How does a small helical protein grip a surface where greasy side chains lie among histidines, charged groups and exposed backbone? Covering nonpolar atoms is generally favorable, but a polar group that loses its water needs a new partner. That is the problem posed by the strands and loops of our target, a bacterial cupin type-2 domain-containing protein.

The target sequence: MALVHAQPLDVINVHPLAGKLHEVKTHSLLKTGNLQLMRLVLAAGQTVPEHHVPGEITIQCLEGEAVVTTPGREVLLRVGQLTALPPREPHGLEARTDASLLVTILLHA

The starting binder, 82 residues long: MSIEEQLEDFLYQLENDEEGRKRLEKALEKASEESVLAYLVFPFLVYADDPEFSEEDLDAINDFLRRYIREERRRLRKRKKR

This is the structural model for those sequences.
Amino acid sequence: MALVHAQPLDVINVHPLAGKLHEVKTHSLLKTGNLQLMRLVLAAGQTVPEHHVPGEITIQCLEGEAVVTTPGREVLLRVGQLTALPPREPHGLEARTDASLLVTILLHA
Amino acid sequence: MSIEEQLEDFLYQLENDEEGRKRLEKALEKASEESVLAYLVFPFLVYADDPEFSEEDLDAINDFLRRYIREERRRLRKRKKR
């Protein structure tokens, strides 16, 4: 499915991809001047090495399980759970199972 | 700019940022190819002004970055042979 960015008031479907999970790559759902939404798709055991973004970020597990790691802390996210990080907070990810996650980024600090 | 030009510019900026380069090299040494790919794809999609990419474009982006990763690992292996 070609993923055209959502327009204002468009309904964005973030349901689990389930059997299609292996067919979908990480992609952007929406980007405005201040906000970006992305679906992150990870296979079991795949990581996203430590990085940061300029603004605040939330990471929500849409399916599967994933660990979010920050300096000195880590949390496990199960389906439906999310965490938020302050601007420029270094973080990494590890998928414990096949997973997809909704990432929301405030593009400015 | 074309997708390839945007990828080249993105990687140039990453390589010329001291902290970015160090993190990339650490990832290339320690992480799987798929993890390094995720590490590059995610920030590239943030970097791009208009990341509304088709499935074919995403395939091309991922393919480009896999080739880059493989070439960079080869360079690091040569550098570590002393």

All structures here are computed, and the effect of each change is inferred from the modelled interface, with nothing measured. Every mutant is a variant of the binder, made from the running best and compared with it.

## Ser35Asp and Val46Tyr

Which is predicted to bind more tightly, the starting design or a mutant with Ser35Asp and Val46Tyr? The mutant is, and it becomes the running best.

Both changes lie in the binder's third helix. Asp35 keeps serine's hydrogen bonds to target Thr47 and extends its packing to target Gln46 and Pro49. Tyr46 keeps valine's backbone hydrogen bond to target Lys31, while its larger ring reaches target Pro54, Ile105 and Leu107. Binder Phe42 also gains contact with target Leu40 and Val53. Broader packing plausibly explains the gain, though neither change can claim it alone.

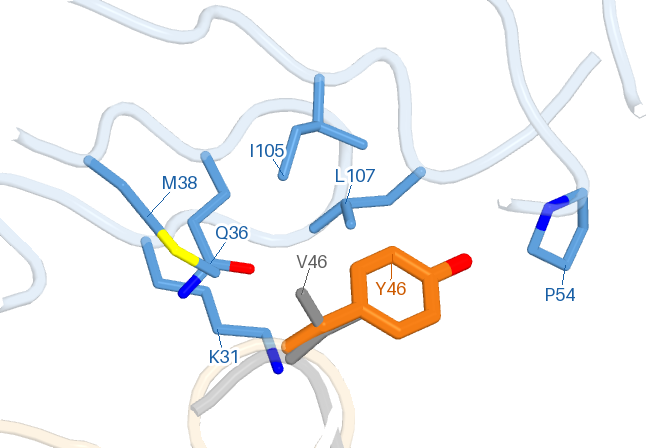
Val46Tyr is shown with the old side chain gray, the new one orange, and target residues including Lys31, Pro54, Ile105 and Leu107 blue. The close-ups each come from a single predicted structure, whose polar contacts are dashed; a bond that most other predictions lack is treated as absent in the text.

## Ala31Ser

Would Ala31Ser make a stronger or a weaker candidate? Neither, by the prediction, so alanine stays. This binder loop position only grazes target Pro49 with either side chain, and the added hydroxyl finds no hydrogen-bond partner on the target.

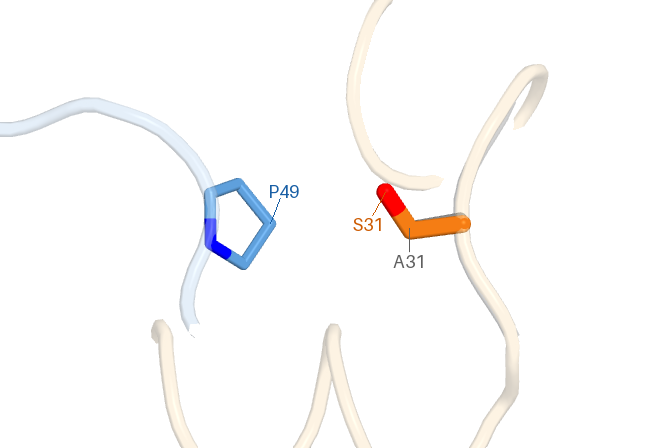
Ala31Ser is shown with target Pro49.

## Phe53Trp

Does Phe53Trp impair binding? Yes, predicted binding is impaired, and phenylalanine is kept. Either ring in this binder loop merely brushes target Leu3, but neighboring binder Glu52 loses its hydrogen bond to the backbone of target His5. The bulkier ring may shift the loop without earning a useful contact.

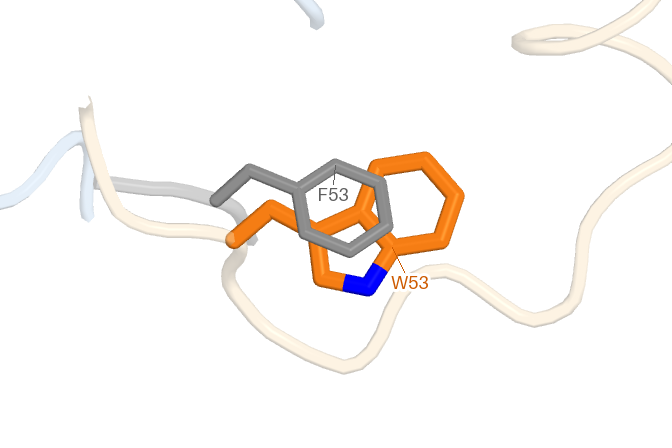
Phe53Trp is shown with no target residue close enough to be drawn.

## Gln13Tyr, Arg23Tyr, Asp35Asn and Glu52Val

Could Gln13Tyr, Arg23Tyr, Asp35Asn and Glu52Val together tighten the hold? No, the predicted hold is far looser, and none is kept.

In the running best, binder Arg23 forms a salt bridge with target Glu50, Asp35 hydrogen-bonds to target Thr47, and Glu52 bonds to the backbone of target His5. Binder Gln13 has no lasting contact. Tyrosine cannot replace a salt bridge, but the mutant cannot be placed reliably, so we cannot tell which contacts fail.

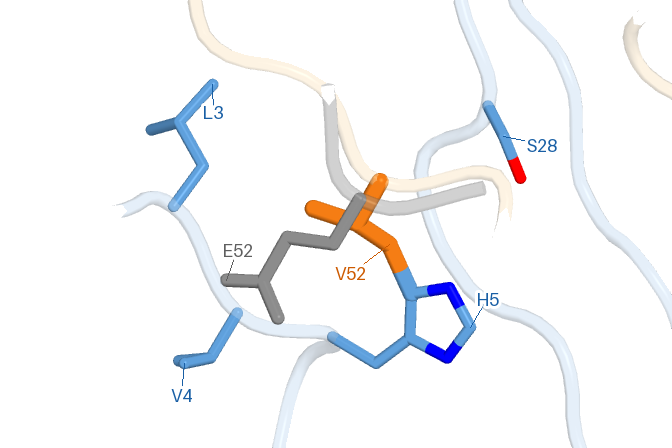
Glu52Val is shown with target Leu3, Val4, His5 and Ser28.

## Glu34Arg, Asp35Phe, Phe42Tyr and Ser54Glu

Set a mutant with Glu34Arg, Asp35Phe, Phe42Tyr and Ser54Glu beside the running best: which is expected to bind more tightly? The running best, by a wide margin, so it stays.

Phenylalanine cannot make Asp35's side-chain hydrogen bonds to target Thr47, and Tyr42 brings a hydroxyl to a largely nonpolar patch. Binder Glu34 uses its backbone to bond to target Gln46, while Ser54 only skims the target's N-terminus. The middle two changes are natural suspects, but the mutant's placement is too uncertain to confirm that.

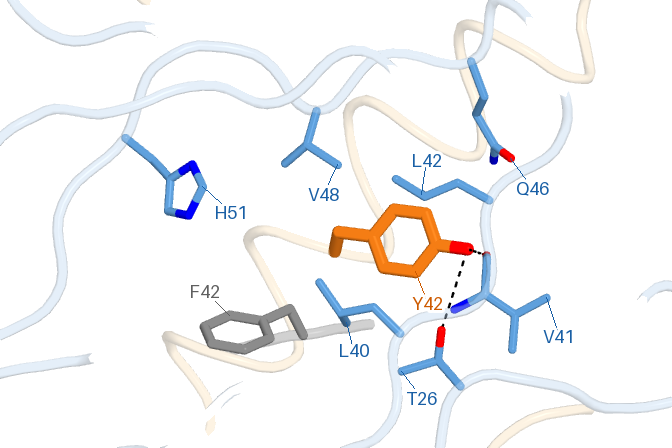
Phe42Tyr is shown with target residues including Thr26, Leu40, Val48 and His51.

## Phe42Tyr

Would Phe42Tyr alone give a stronger or a weaker candidate? Weaker, the prediction suggests, and it is dropped.

From the third helix, binder Phe42 nestles against target Met38, Leu40, His51, Val53, Val103 and Ile105. Tyrosine retains target Met38, Leu40 and His51 but loses the rest. Burying a hydroxyl without a partner is costly, which may keep the ring from settling as phenylalanine does.

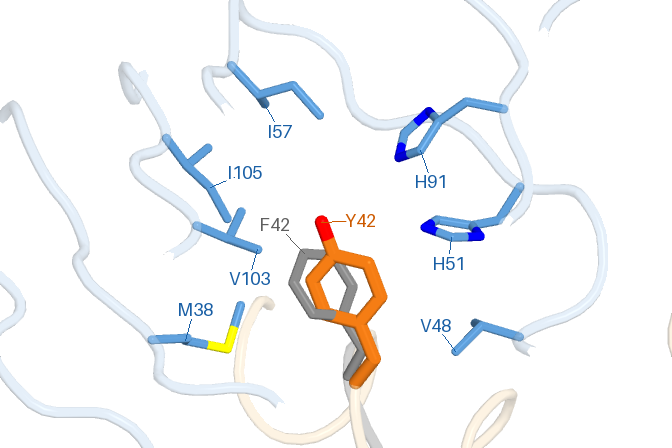
Phe42Tyr is shown with target residues including Met38, His51, Val103 and Ile105.

## Glu34Asp

Does Glu34Asp impair binding? No, modelled binding is left intact, though without a gain Glu34 stays. This third-helix residue bonds to target Gln46 through its own backbone, and that bond survives the shortening of the side chain.

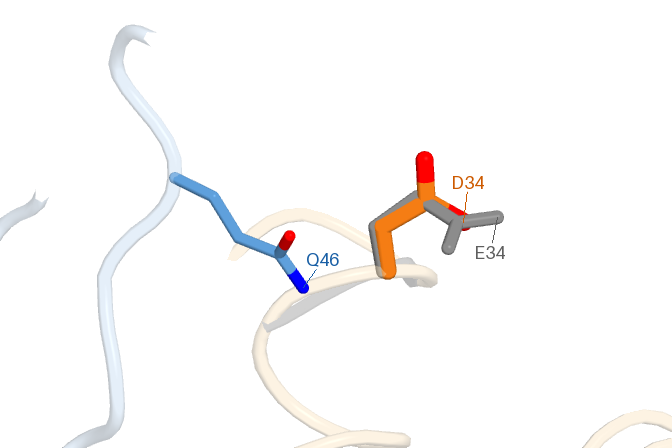
Glu34Asp is shown with target Gln46.

## Phe42Met and Leu45His

Could Phe42Met with Leu45His give a tighter hold? No, the computed hold is looser, and both are discarded.

Of phenylalanine's partners, Met42 keeps only target Met38 and His51. One helical turn along, His45 preserves leucine's backbone bond to target Gln36 and its contacts with target His27 and Met38, trading target Thr26 for Ser28. Thinner packing at binder position 42 is a likely cost, although the more polar histidine may contribute.

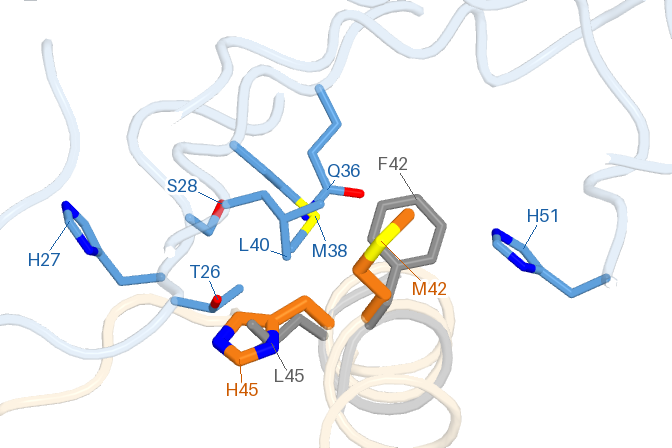
Leu45His and Phe42Met are shown with target residues including Thr26, His27, Ser28, Met38 and His51.

## Asp35Trp, Phe42Lys, Tyr46Val and Asp59Trp

Which should bind more tightly, the running best or a mutant with Asp35Trp, Phe42Lys, Tyr46Val and Asp59Trp? The prediction strongly favors the running best, which stands.

No dependable bound arrangement emerges, so we reason from the old contacts. The changes remove the carboxylates that engage target Thr47 and Lys25, withdraw the ring lying against target Ile105 and Leu107, and put a charge in place of binder Phe42. Any of these could hurt.

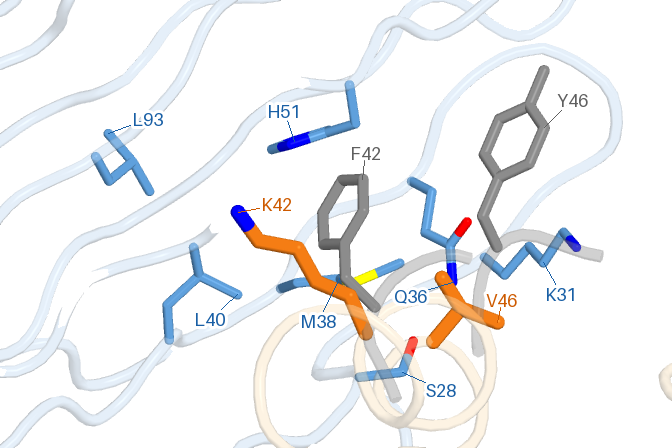
Phe42Lys and Tyr46Val are shown with the mutant laid onto the earlier design's pose, near target residues including Lys31, Met38, Leu40 and His51.

## Ala27Thr, Asp35Asn, Glu56Arg and Leu58Lys

Would Ala27Thr, Asp35Asn, Glu56Arg and Leu58Lys make a stronger or a weaker candidate? Far weaker, as computed, and none carries forward.

Beforehand, binder Ala27 and Asp35 both rest against target Pro49. In the fourth helix, Leu58 makes only glancing contact and Glu56 has no steady partner. Crowding near target Pro49 or altered bonding to target Thr47 is conceivable, but with no trustworthy placement for the mutant, the contacts cannot settle it.

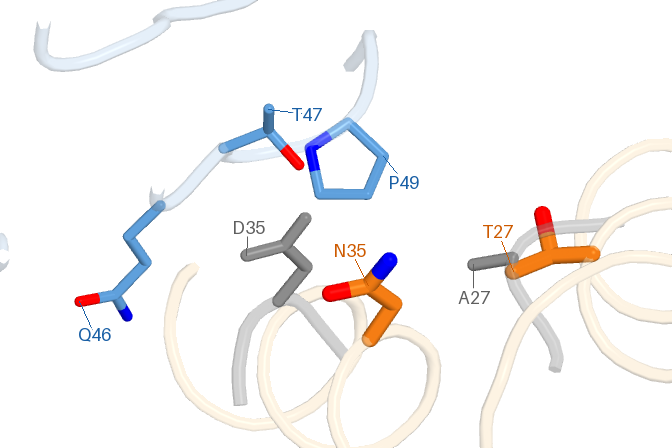
Asp35Asn and Ala27Thr are shown with target Gln46, Thr47 and Pro49.

## Ala38Leu, Phe42Tyr, Tyr46Phe and Phe53Leu

Do Ala38Leu, Phe42Tyr, Tyr46Phe and Phe53Leu together impair binding? Yes, severely in the prediction, so the running best is unchanged.

Phe42Tyr is already unfavorable alone. Binder Ala38 sits just within reach of target Gln46, Thr47 and Val48, where leucine might not fit. Tyr46Phe removes a hydroxyl from a ring touching target Pro54, and Phe53Leu alters the loop near target Leu3. How this mutant would dock is unclear, so the blame cannot be divided.

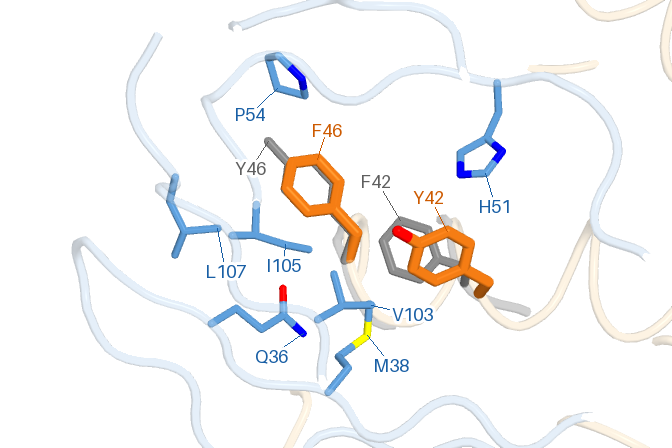
Phe42Tyr and Tyr46Phe are shown with target residues including Met38, His51, Pro54, Ile105 and Leu107.

## Pro51Asp

Could Pro51Asp tighten the binder's hold? No, the modelled hold loosens, and proline stays.

In the binder's loop, Pro51 lies against target His5, Ser28 and Lys31. Aspartate still touches that lysine and forms hydrogen bonds to target His5, Ser28 and Gln36, so the local contacts alone do not explain the loss. Perhaps the new bonds fail to repay the cost of stripping water from a carboxylate, or perhaps the loop benefits from proline's rigidity.

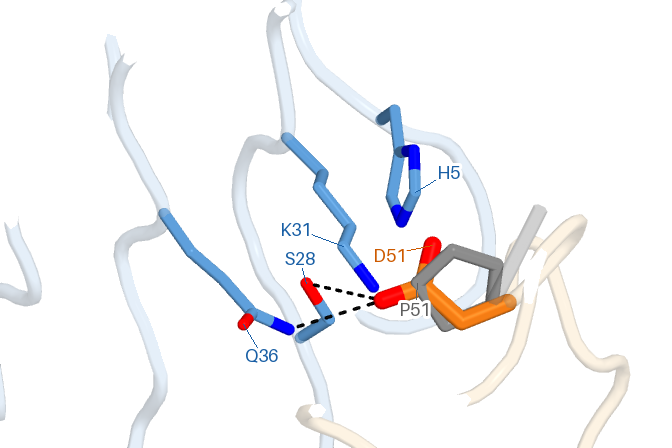
Pro51Asp is shown with target His5, Ser28, Lys31 and Gln36.

## Pro43Phe

Compare Pro43Phe with the running best: which is predicted to bind more tightly? The mutant, by a large margin, and it becomes the running best.

Binder Pro43 has no persistent contact with the target, whereas phenylalanine reaches target His51 and Val53. Replacing proline also restores a backbone NH, which may steady the third helix. These benefits apparently outweigh binder Phe42 losing target Leu40 and Val103, and binder Tyr46 losing target Pro54.

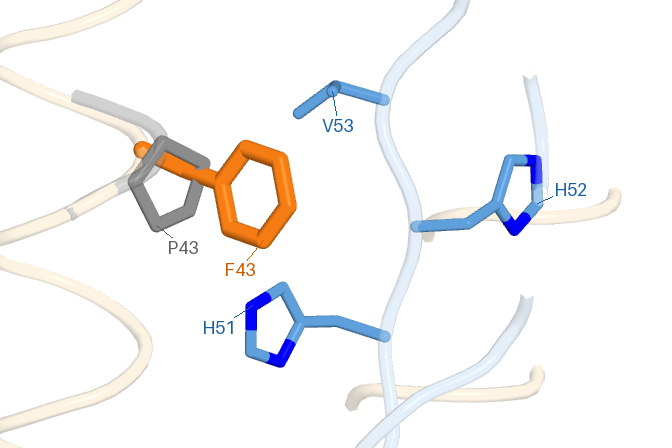
Pro43Phe is shown with target His51, His52 and Val53.

## Ala48Thr

Would Ala48Thr be a stronger or a weaker candidate? Neither, since predicted binding looks equivalent, and the running best stays. Both residues bond to target Lys31 through the binder's loop backbone. The salt bridge from binder Arg23 to target Glu50 disappears in this mutant, with no evident penalty.

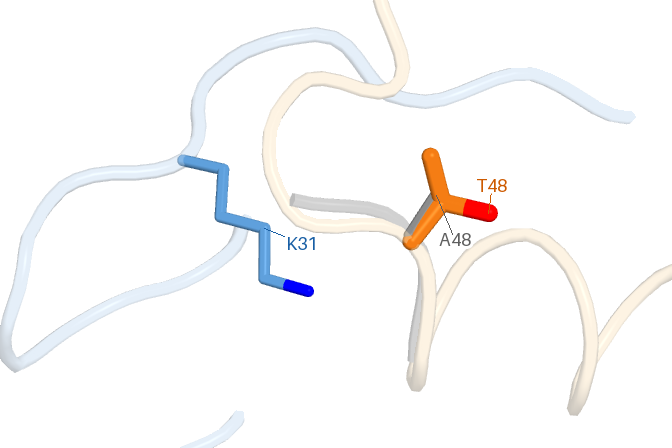
Ala48Thr is shown with target Lys31.

## Phe43Glu, Tyr46Val, Pro51Val and Glu52Leu

Does combining Phe43Glu, Tyr46Val, Pro51Val and Glu52Leu impair binding? Yes, computed binding suffers, and the set is dropped.

Glu43 scarcely reaches target His51, Val46 gives up the packing against target Val53, Ile105 and Leu107, and Val51 retains only target Lys31. Binder Arg23 also lets go of target Glu50. Leu52 spreads onto target Leu3, Ser28 and Leu29, but that seems too little to offset the losses, which include two aromatic rings.

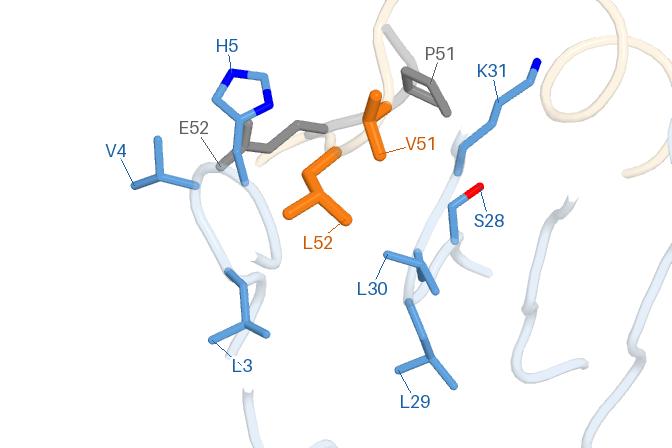
Glu52Leu and Pro51Val are shown with target residues including Leu3, His5, Ser28, Leu29 and Lys31.

## Arg23Thr, Phe42Asn, Asp50Ser and Glu52Val

Could Arg23Thr, Phe42Asn, Asp50Ser and Glu52Val give a tighter hold? No, a much looser one is predicted, and all are left behind.

Thr23 loses arginine's salt bridge to target Glu50 and its contacts with target His51 and His52. Small, polar Asn42 only skims the patch that phenylalanine covers. Val52 loses the hydrogen bond to target His5, and Ser50 loses a faint touch there. The losses at binder positions 23 and 42 look most serious, though neither is isolated here.

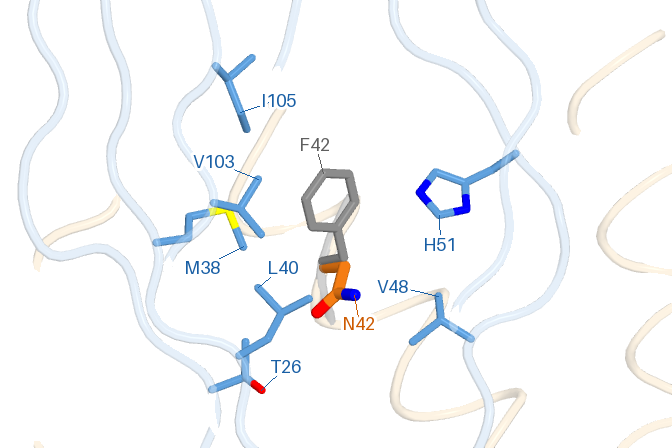
Phe42Asn is shown with target residues including Thr26, Met38, Leu40, Val48 and His51.

## Gly20Gln, Ala48Thr, Asp49Pro and Glu52Gly

Which is expected to bind more tightly, the running best or a mutant with Gly20Gln, Ala48Thr, Asp49Pro and Glu52Gly? The mutant is, and all four changes carry forward.

The contacts do not explain why. Binder position 20 still has no steady partner, positions 48 and 49 meet target Lys31 as before, and Gly52 gives up glutamate's packing and its bond to target His5. Glutamine may stabilize the second helix, or proline and glycine may suit the loop's shape. Only Ala48Thr has been tried alone, with no clear effect.

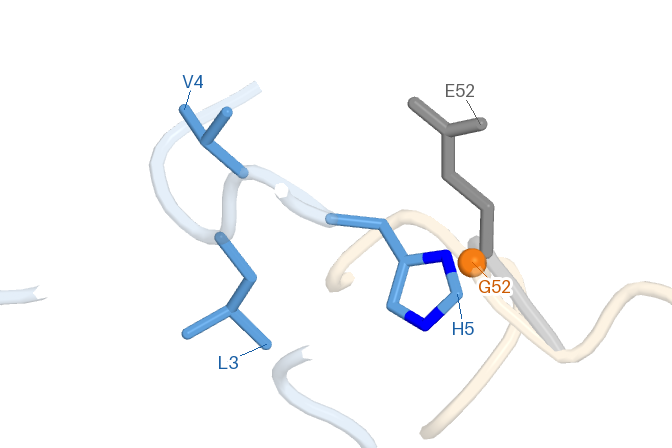
Glu52Gly is shown with target Leu3, Val4 and His5.

## Glu19Tyr and Asp35His

Would Glu19Tyr with Asp35His make a stronger or a weaker candidate? Far weaker, according to the prediction, so neither is kept.

In the second helix, Tyr19 keeps glutamate's contact with target His52 and adds a hydrogen bond. His35 still bonds to target Thr47, but no longer to its backbone. Meanwhile binder Arg23 loses target His51 and His52, and binder Ala27 loses target Pro49. Either larger side chain might be nudging the second helix out of place.

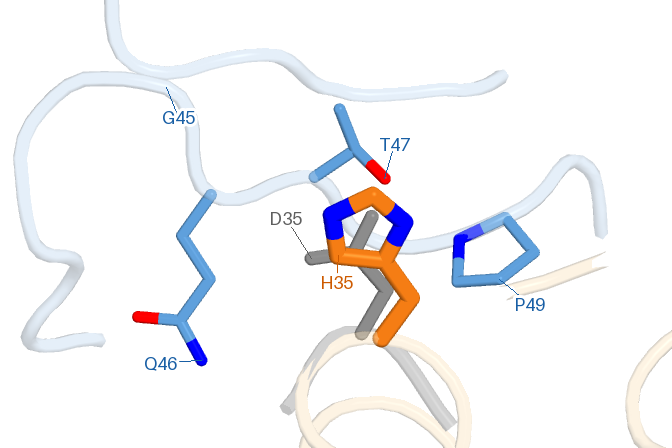
Asp35His is shown with target Gly45, Gln46, Thr47 and Pro49.

## What this target wants

The best design overall carries Gly20Gln, Ser35Asp, Pro43Phe, Val46Tyr, Ala48Thr, Asp49Pro and Glu52Gly. Its interface is modelled with confidence, and it is predicted to bind far better than the start.

Its sequence: MSIEEQLEDFLYQLENDEEQRKRLEKALEKASEEDVLAYLVFFFLYYTPDPGFSEEDLDAINDFLRRYIREERRRLRKRKKR

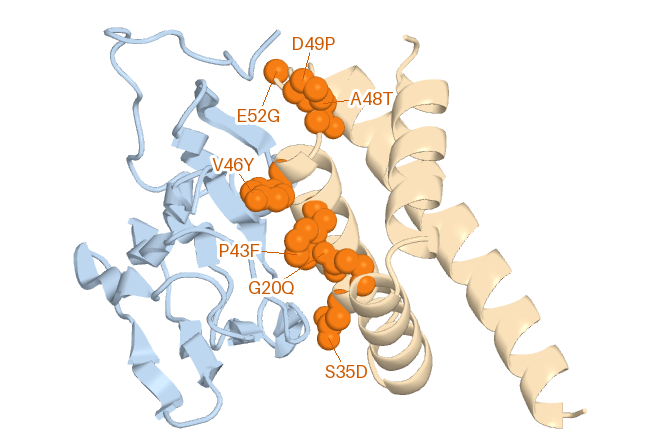
The whole final complex is shown with the target pale blue, the binder pale orange, and side chains that differ from the start as orange spheres.

The predictions favor a third helix with a broad aromatic and nonpolar face. Binder Phe42 covers target Met38, His51, Val53 and Ile105, and Phe43, the one large gain traced to a single change, joins it on target His51 and Val53. Binder Leu45 lies against target Thr26, His27 and Met38, while Tyr46 reaches target Val53, Ile105 and Leu107.

Around that face, the favored design matches polar groups: binder Asp35 with target Thr47, Arg23 with target Glu50 and His52, and Asp59 with target Lys25. Every mutant replacing one of these fares far worse, though always with other changes present. In the binder's loop, Pro51 is preferred to aspartate and Phe53 to tryptophan. Binder positions 34 and 48, which bond through their backbones, tolerate the modest changes tried alone.

The predictions argue against polar or flexible substitutes for Phe42, against proline at binder position 43, and against assuming that extra hydrogen bonds will help. They favor aromatic packing over the target's nonpolar patch, with the polar anchors around it kept in place.